User: A tryptophan sits in a helix at the edge of this site on a bacterial HNH endonuclease. How does a nanobody fit against it and the nearby loops?

Target: MAMARHKSRRDFLTGEDFLKAEREKARKLRQTKWWRRKCASGICYYCGRKFKPSELTMDHLIPLAQGGKSVRENLVPACKECNNKKKYLMPWEWDEYLARLKGGTNES

Starting nanobody: QVQLQESGGGLVQPGGSLRLSCAASGDISSLLGLGWYRQSPGKQRELVATILSEGGANHVYSVKGRFTISRENAKNAWYLQMNSLKPEDTGVYYCHAVHRSGRNSWGQGTQVTVSS

Modelled complex:
């Protein structure tokens, strides 16, 4: 008996125009030397593990859906696993995940 | 550690105004983004407004034009000015901060009730 998690329909900061504009800004920033240098070490911002630079995603610390903007201070390189967990975990679950990363590989 | 404390909630009539305040203490130099969430009865907590330390303010569509988030850097405080309040704005309002590590911090919440 597994029930799919449904998010309630929510009011958003960001009609289609905001999301479109911010995604375009993010797309342009991904093409800059600044972003390439930020990914060059291959280090995921959250877990600290090393990946190929091409495997790192651009993560918004404050997500676009929550009004975060595509500015350098809101953008970090993250591996797919961390990016995915941040997107789908509740905020307190995300905080627990981060705590486990700082303490090393702890058993759950 | 960052500690957040809300104030300014209360009971108001429809069309009225309230100003919520959030004071931050502790390791505030590492805060990236600031905001307000609310939780209406029987619903999950939802975002209301954000303000980035390096960017502008943003508000959810249902409050745009009525609510304004602002920040006072010298006092390590941010505010939610709520005008033209409606019964659907009733709920517990939480101040919220995002640390540069990606962690969330929350206040304990302040009740806002909009009722005749």
């Amino acid at each position: 008996m597994a029930m799919a998690r449904h998010k309630s329909r929510r009011d958003f900061l960001t009609g289609e125009d905001f999301l479109k504009a911010e995604r375009e800004k993010a797309r342009k920033l991904r093409q800059t030397k600044w972003w390439r240098r930020k990914c060059a070490s291959g280090i995921c911002y959250y877990c600290g593990r090393k990946f190929k630079p091409s495997e790192l995603t651009m993560d918004h610390l404050i997500p676009l859906a929550q009004g975060g903007k595509s500015v350098r201070e809101n953008l970090v390189p993250a591996c797919k696993e961390c990016n995915n967990k941040k997107k789908y975990l509740m905020p307190w679950e995300w905080d627990e995940y981060l705590a486990r990363l700082k303490g090393g590989t702890n058993e759950s | 550690q960052v500690q957040l404390q809300e104030s300014g909630g209360g009971l108001v009539q429809p069309g009225g105004s309230l100003r919520l305040s959030c004071a931050a203490s502790g390791d505030i130099s590492s805060l990236l983004g600031l905001g307000w969430y609310r939780q209406s009865p029987g619903k999950q907590r939802e975002l209301v407004a954000t303000i980035l330390s390096e960017g502008g303010a943003n508000h959810v569509y249902s409050v745009k034009g009525r609510f304004t988030i602002s920040r006072e850097n010298a006092k390590n405080a941010w505010y939610l000015q709520m005008n033209s309040l409606k019964p659907e704005d009733t709920g517990v309002y939480y101040c919220h901060a995002v640390h540069r590590s990606g962690r969330n911090s929350w206040g304990q919440g302040t009740q806002v009730t909009v009722s005749s």

Model: That tryptophan is W94, and the binder's CDR3 lies against its helix. CDR1 and CDR2 meet the target's L61 and I62, while the framework reaches Q66. Numbering is sequential along each chain, without an antibody scheme. All structures here are computed, and each change's effect is inferred from a prediction of the interface rather than measured.

User: What does E54→S do in CDR2?

Model: Predicted affinity holds about level. The glutamate has no consistent partner, and serine only grazes the target's E73, so little is traded. The starting design stays.

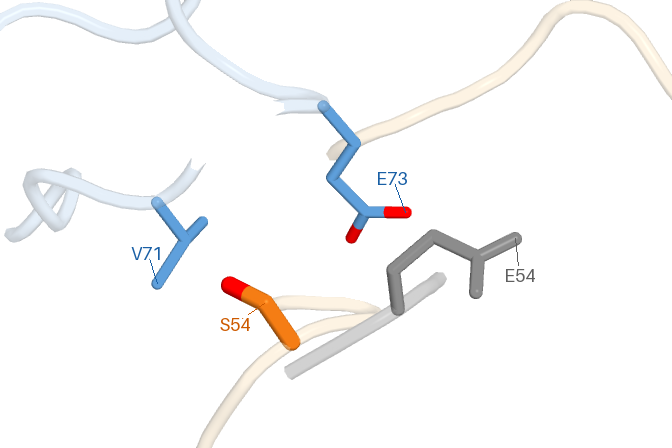
E54→S near the target's V71 and E73, with the old side chain gray, the new one orange and target residues blue. In every panel, a dashed line is a polar contact in that particular model; only those that persist from model to model count as bonds in the text.

User: And L32→E in CDR1?

Model: Predicted affinity falls sharply. Leucine rests against the target's L61, which glutamate hardly reaches. A charge is probably a poor substitute beside that hydrocarbon side chain.

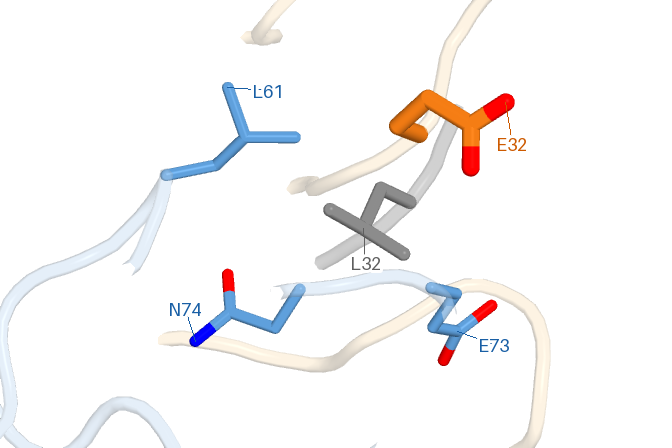
L32→E with the target's L61, E73 and N74.

User: What about L52→K in CDR2?

Model: It brings a large fall in predicted affinity. Leucine lies against the target's I62, but with lysine the binder has no reliable placement. Burying a charged tip there may be too costly.

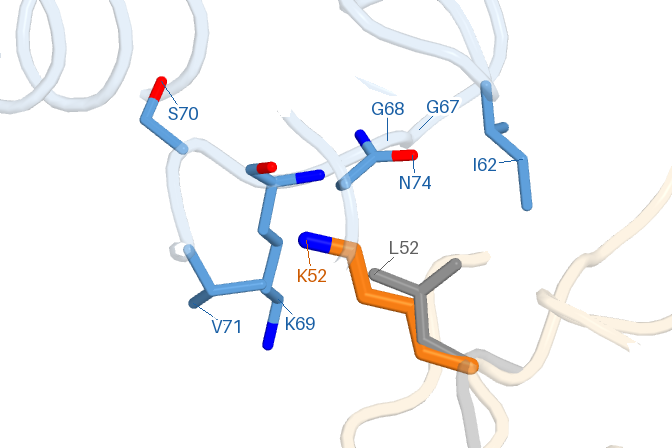
L52→K, overlaid on the earlier pose, with the target's I62, K69 and N74.

User: How does S101→Y fare in CDR3?

Model: Predicted affinity falls. Both residues only brush the target, around Y45, but the binder's G102 and N104 lose their backbone hydrogen bonds to the target's W94 and D95. The ring seems to displace the loop, and new bonds to D95 from elsewhere do not compensate.

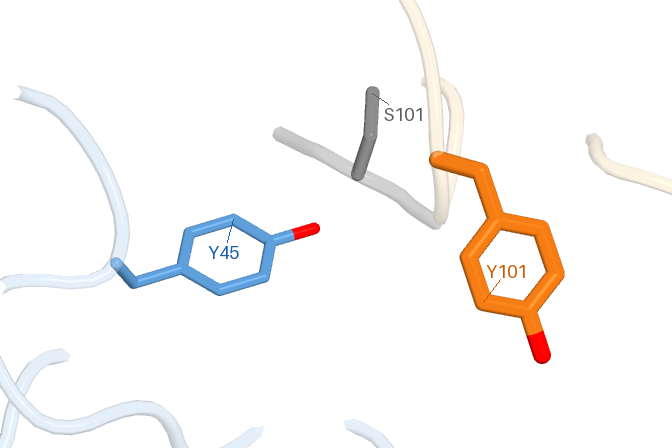
S101→Y beside the target's Y45, with the old binder overlaid on the new pose.

User: Further along CDR3, what about N104→Y?

Model: Again predicted affinity falls. Asparagine hydrogen-bonds to the target's D95 through both backbone and side chain. Tyrosine keeps the backbone bond and leans on P91 and W94, while the binder's R103 gains a salt bridge to D95. The lost side-chain bond apparently matters more.

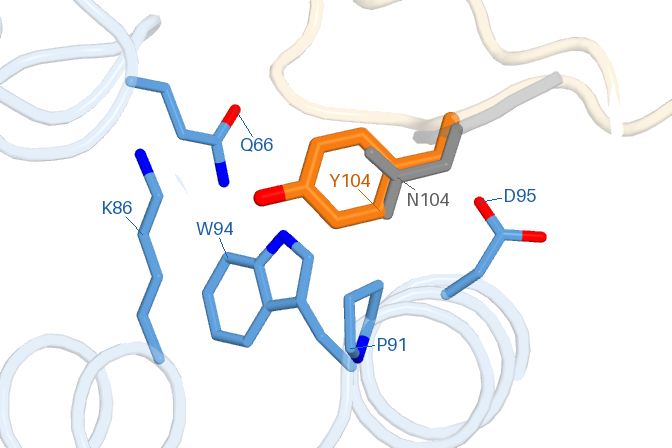
N104→Y with the target's P91, W94 and D95.

User: And V98→Y, also in CDR3?

Model: Predicted affinity barely moves. Tyrosine keeps valine's contact with the target's I62 and extends to P63. There seems to be room for a ring but no reward, so valine stays.

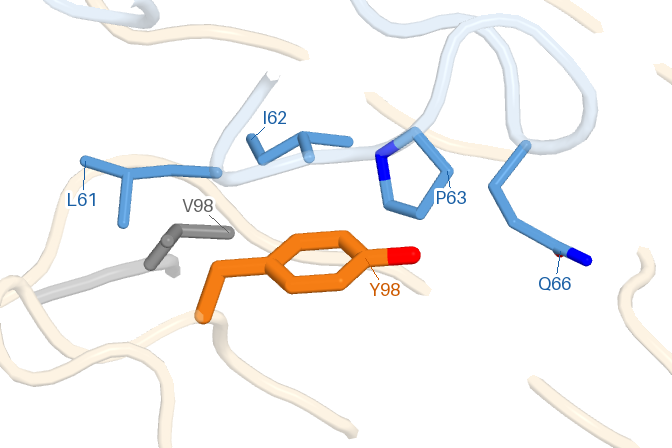
V98→Y with the target's I62 and P63.

User: What happens with R103→N?

Model: The change lowers predicted affinity. Arginine skims the target's D95, L98 and K102, whereas asparagine settles against K102. The binder's G102 and N104 again lose their backbone bonds, suggesting that arginine helps position CDR3.

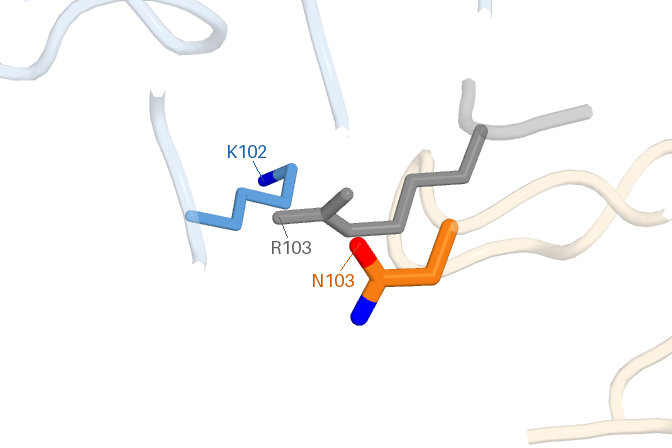
R103→N beside the target's K102, with the old binder overlaid on the new pose.

User: What does N104→V do?

Model: Predicted affinity falls steeply. Valine touches the target's D95 but loses the hydrogen bonds and the contact with P91. Its branched hydrocarbon has no donor to offer a carboxylate.

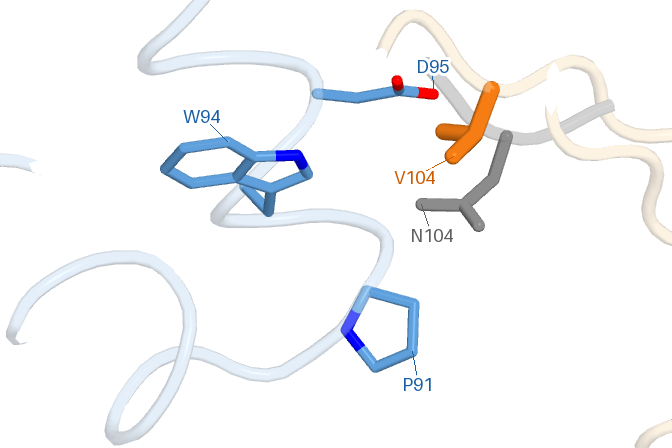
N104→V with the target's P91, W94 and D95.

User: And N104→F?

Model: The fall in predicted affinity is large. Phenylalanine lies against the target's W94 and D95 and keeps the backbone bond, but like tyrosine it lacks asparagine's side-chain bond. It also loses P91, which may explain why it fares worse than tyrosine.

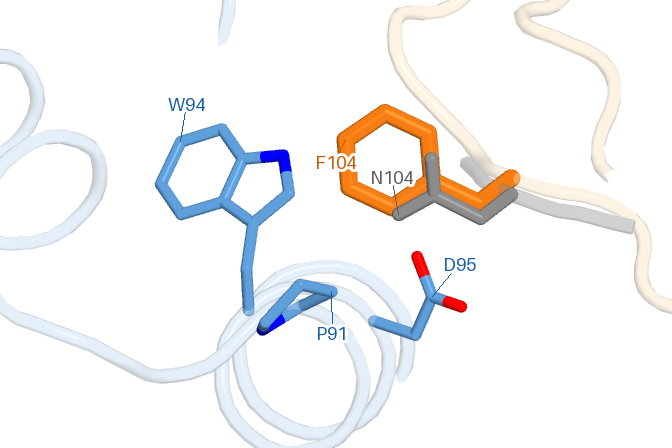
N104→F with the target's P91, W94 and D95.

User: What about L52→M together with R100→Y?

Model: Predicted affinity rises, and this becomes the best design so far. Methionine keeps the target's I62 and also reaches G68, K69 and N74, as a flexible, uncharged chain can. In CDR3, tyrosine retains arginine's backbone bond to the target's Y45 and adds a hydrogen bond to E73. Either change or both could be responsible, and both carry forward.

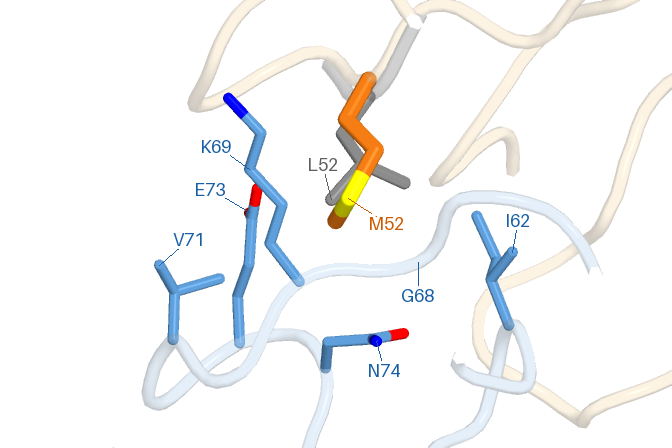
L52→M with the target's I62, G68, K69 and N74.

User: On that design, what does N104→D do?

Model: Predicted affinity falls a long way, and no dependable pose emerges. Aspartate has nearly asparagine's shape but replaces a hydrogen-bond donor with a negative charge, which the target's D95 probably repels.

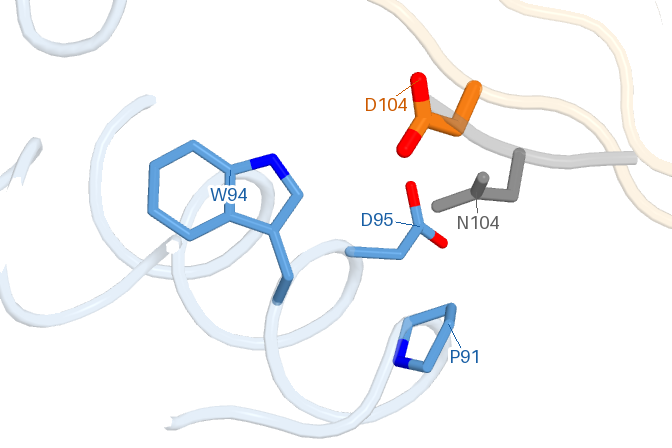
N104→D with the target's P91, W94 and D95.

User: And G56→E in CDR2?

Model: Predicted affinity is essentially unchanged. Glutamate turns a glancing contact with the target's K69 into a salt bridge, while the binder's M52 loses touch with N74. These may cancel, and the change is not kept.

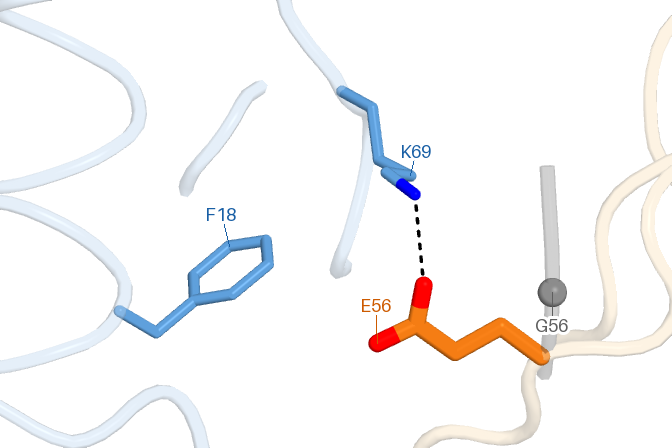
G56→E with the target's F18 and K69.

User: How about V98→F with G102→R?

Model: Together they make predicted affinity fall sharply. Phenylalanine still meets the target's I62. Arginine gives up glycine's backbone bond to W94 for contacts with Y45 and Y46, close to the like-charged K102 of the target. The pose shifts, and the binder's Y100 loses its bond to E73. This step cannot separate the two changes.

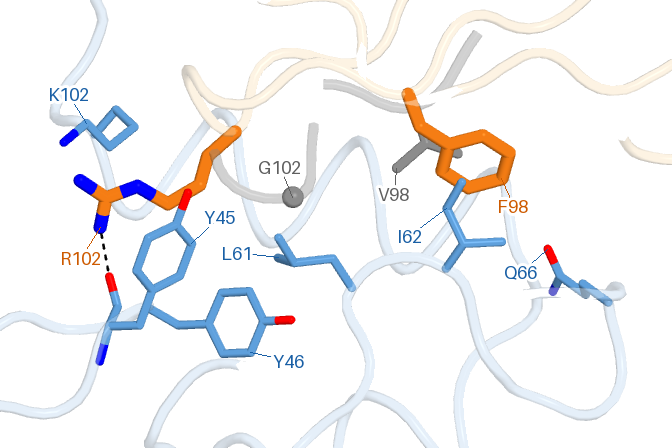
V98→F and G102→R with the target's Y45, Y46, I62 and K102, the old binder overlaid on the new pose.

User: What about G102→A?

Model: Predicted affinity falls heavily. Alanine touches the target's L98, but the backbone bond to W94 goes, as does the bond from the binder's Y100 to E73. The loop may need glycine's small size or backbone freedom.

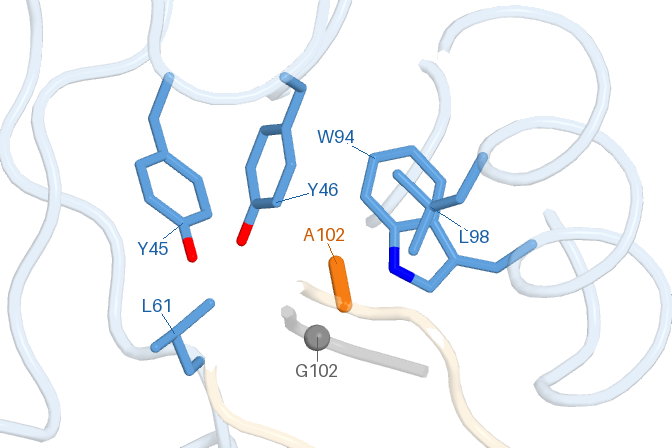
G102→A with the target's Y45, W94 and L98.

User: And N58→A in CDR2?

Model: There is little difference in predicted affinity. Asparagine now lies against the target's T14 and G67, and alanine against L13 instead. The amide seems to contribute little, and the best design so far stands.

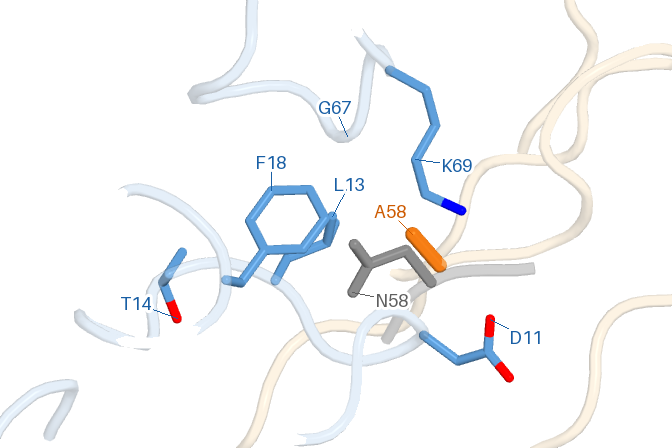
N58→A with the target's L13, T14 and G67.

User: What do M52→K and G102→E do together?

Model: Predicted affinity falls far, with no trustworthy pose to read contacts from. Lysine replaces the methionine lying on the target's I62, and glutamate replaces the glycine bonded to W94. The earlier steps at both positions suggest that either could be harmful.

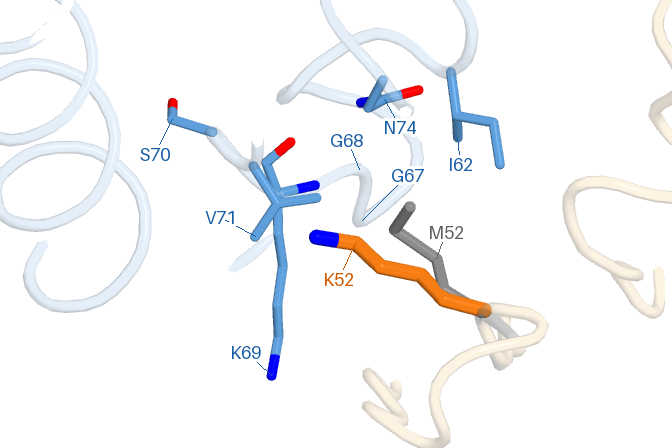
M52→K, overlaid on the earlier pose, with the target's I62, K69 and N74.

User: How does N58→F fare?

Model: Predicted affinity rises, making this the best design so far. Phenylalanine keeps the target's G67 and trades T14 for F18 and Q66, while the binder's G55 gains a backbone bond to K69. Since alanine makes little difference, the gain plausibly comes from a ring large enough to meet the aromatic F18.

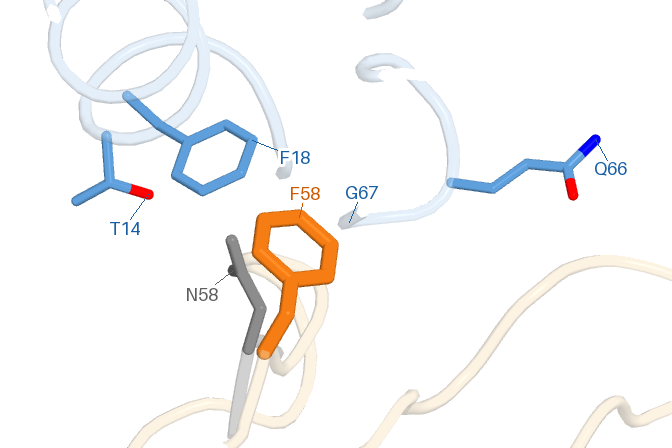
N58→F with the target's T14, F18, Q66 and G67.

User: And S101→R on that design?

Model: A steep fall in predicted affinity follows. Arginine only grazes the target's Y45, yet the binder's M52 leaves I62, F58 leaves F18, and Y100 loses its bond to E73. As with tyrosine here, bulk seems to disturb contacts elsewhere.

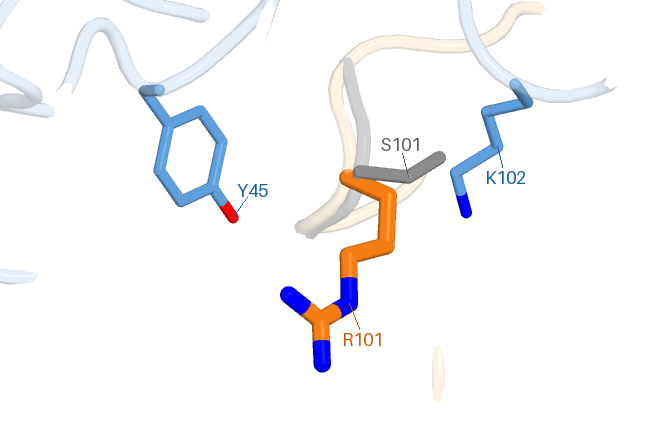
S101→R with the target's Y45 and K102.

User: Which design comes out best overall?

Model: The one carrying L52→M, R100→Y and N58→F, whose predicted affinity is far above the start's, with a confidently modelled interface.

Final nanobody: QVQLQESGGGLVQPGGSLRLSCAASGDISSLLGLGWYRQSPGKQRELVATIMSEGGAFHVYSVKGRFTISRENAKNAWYLQMNSLKPEDTGVYYCHAVHYSGRNSWGQGTQVTVSS

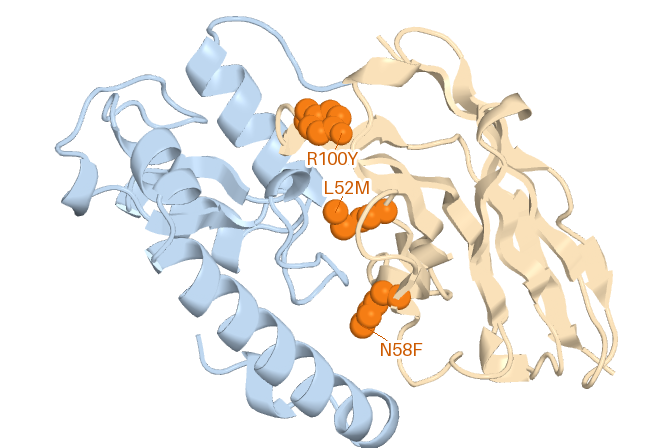
The final complex, with the target pale blue, the binder pale orange and the changed side chains as orange spheres.

User: So what does this target want from a binder?

Model: The predictions favor uncharged, hydrophobic side chains around the target's L61 and I62: leucine at binder position 32, methionine at 52, and valine or tyrosine at 98. They favor phenylalanine at 58, against the target's F18. Tyrosine at 100 bonds to the target's E73, though its benefit is seen only alongside M52.

Along the target's helix, they favor keeping the binder's CDR3 intact: a small residue at 101, glycine at 102 bonding to W94, arginine at 103, and asparagine at 104 bonding to D95. The framework's Y37 and W106, never varied, add contacts with the target's Q66 and P91.

The changes tried at binder positions 54 and 56 make little difference. Those to avoid are glutamate at 32, lysine at 52, bulk at 101, and replacing G102, R103 or N104, since new contacts there do not make up for the predicted affinity lost.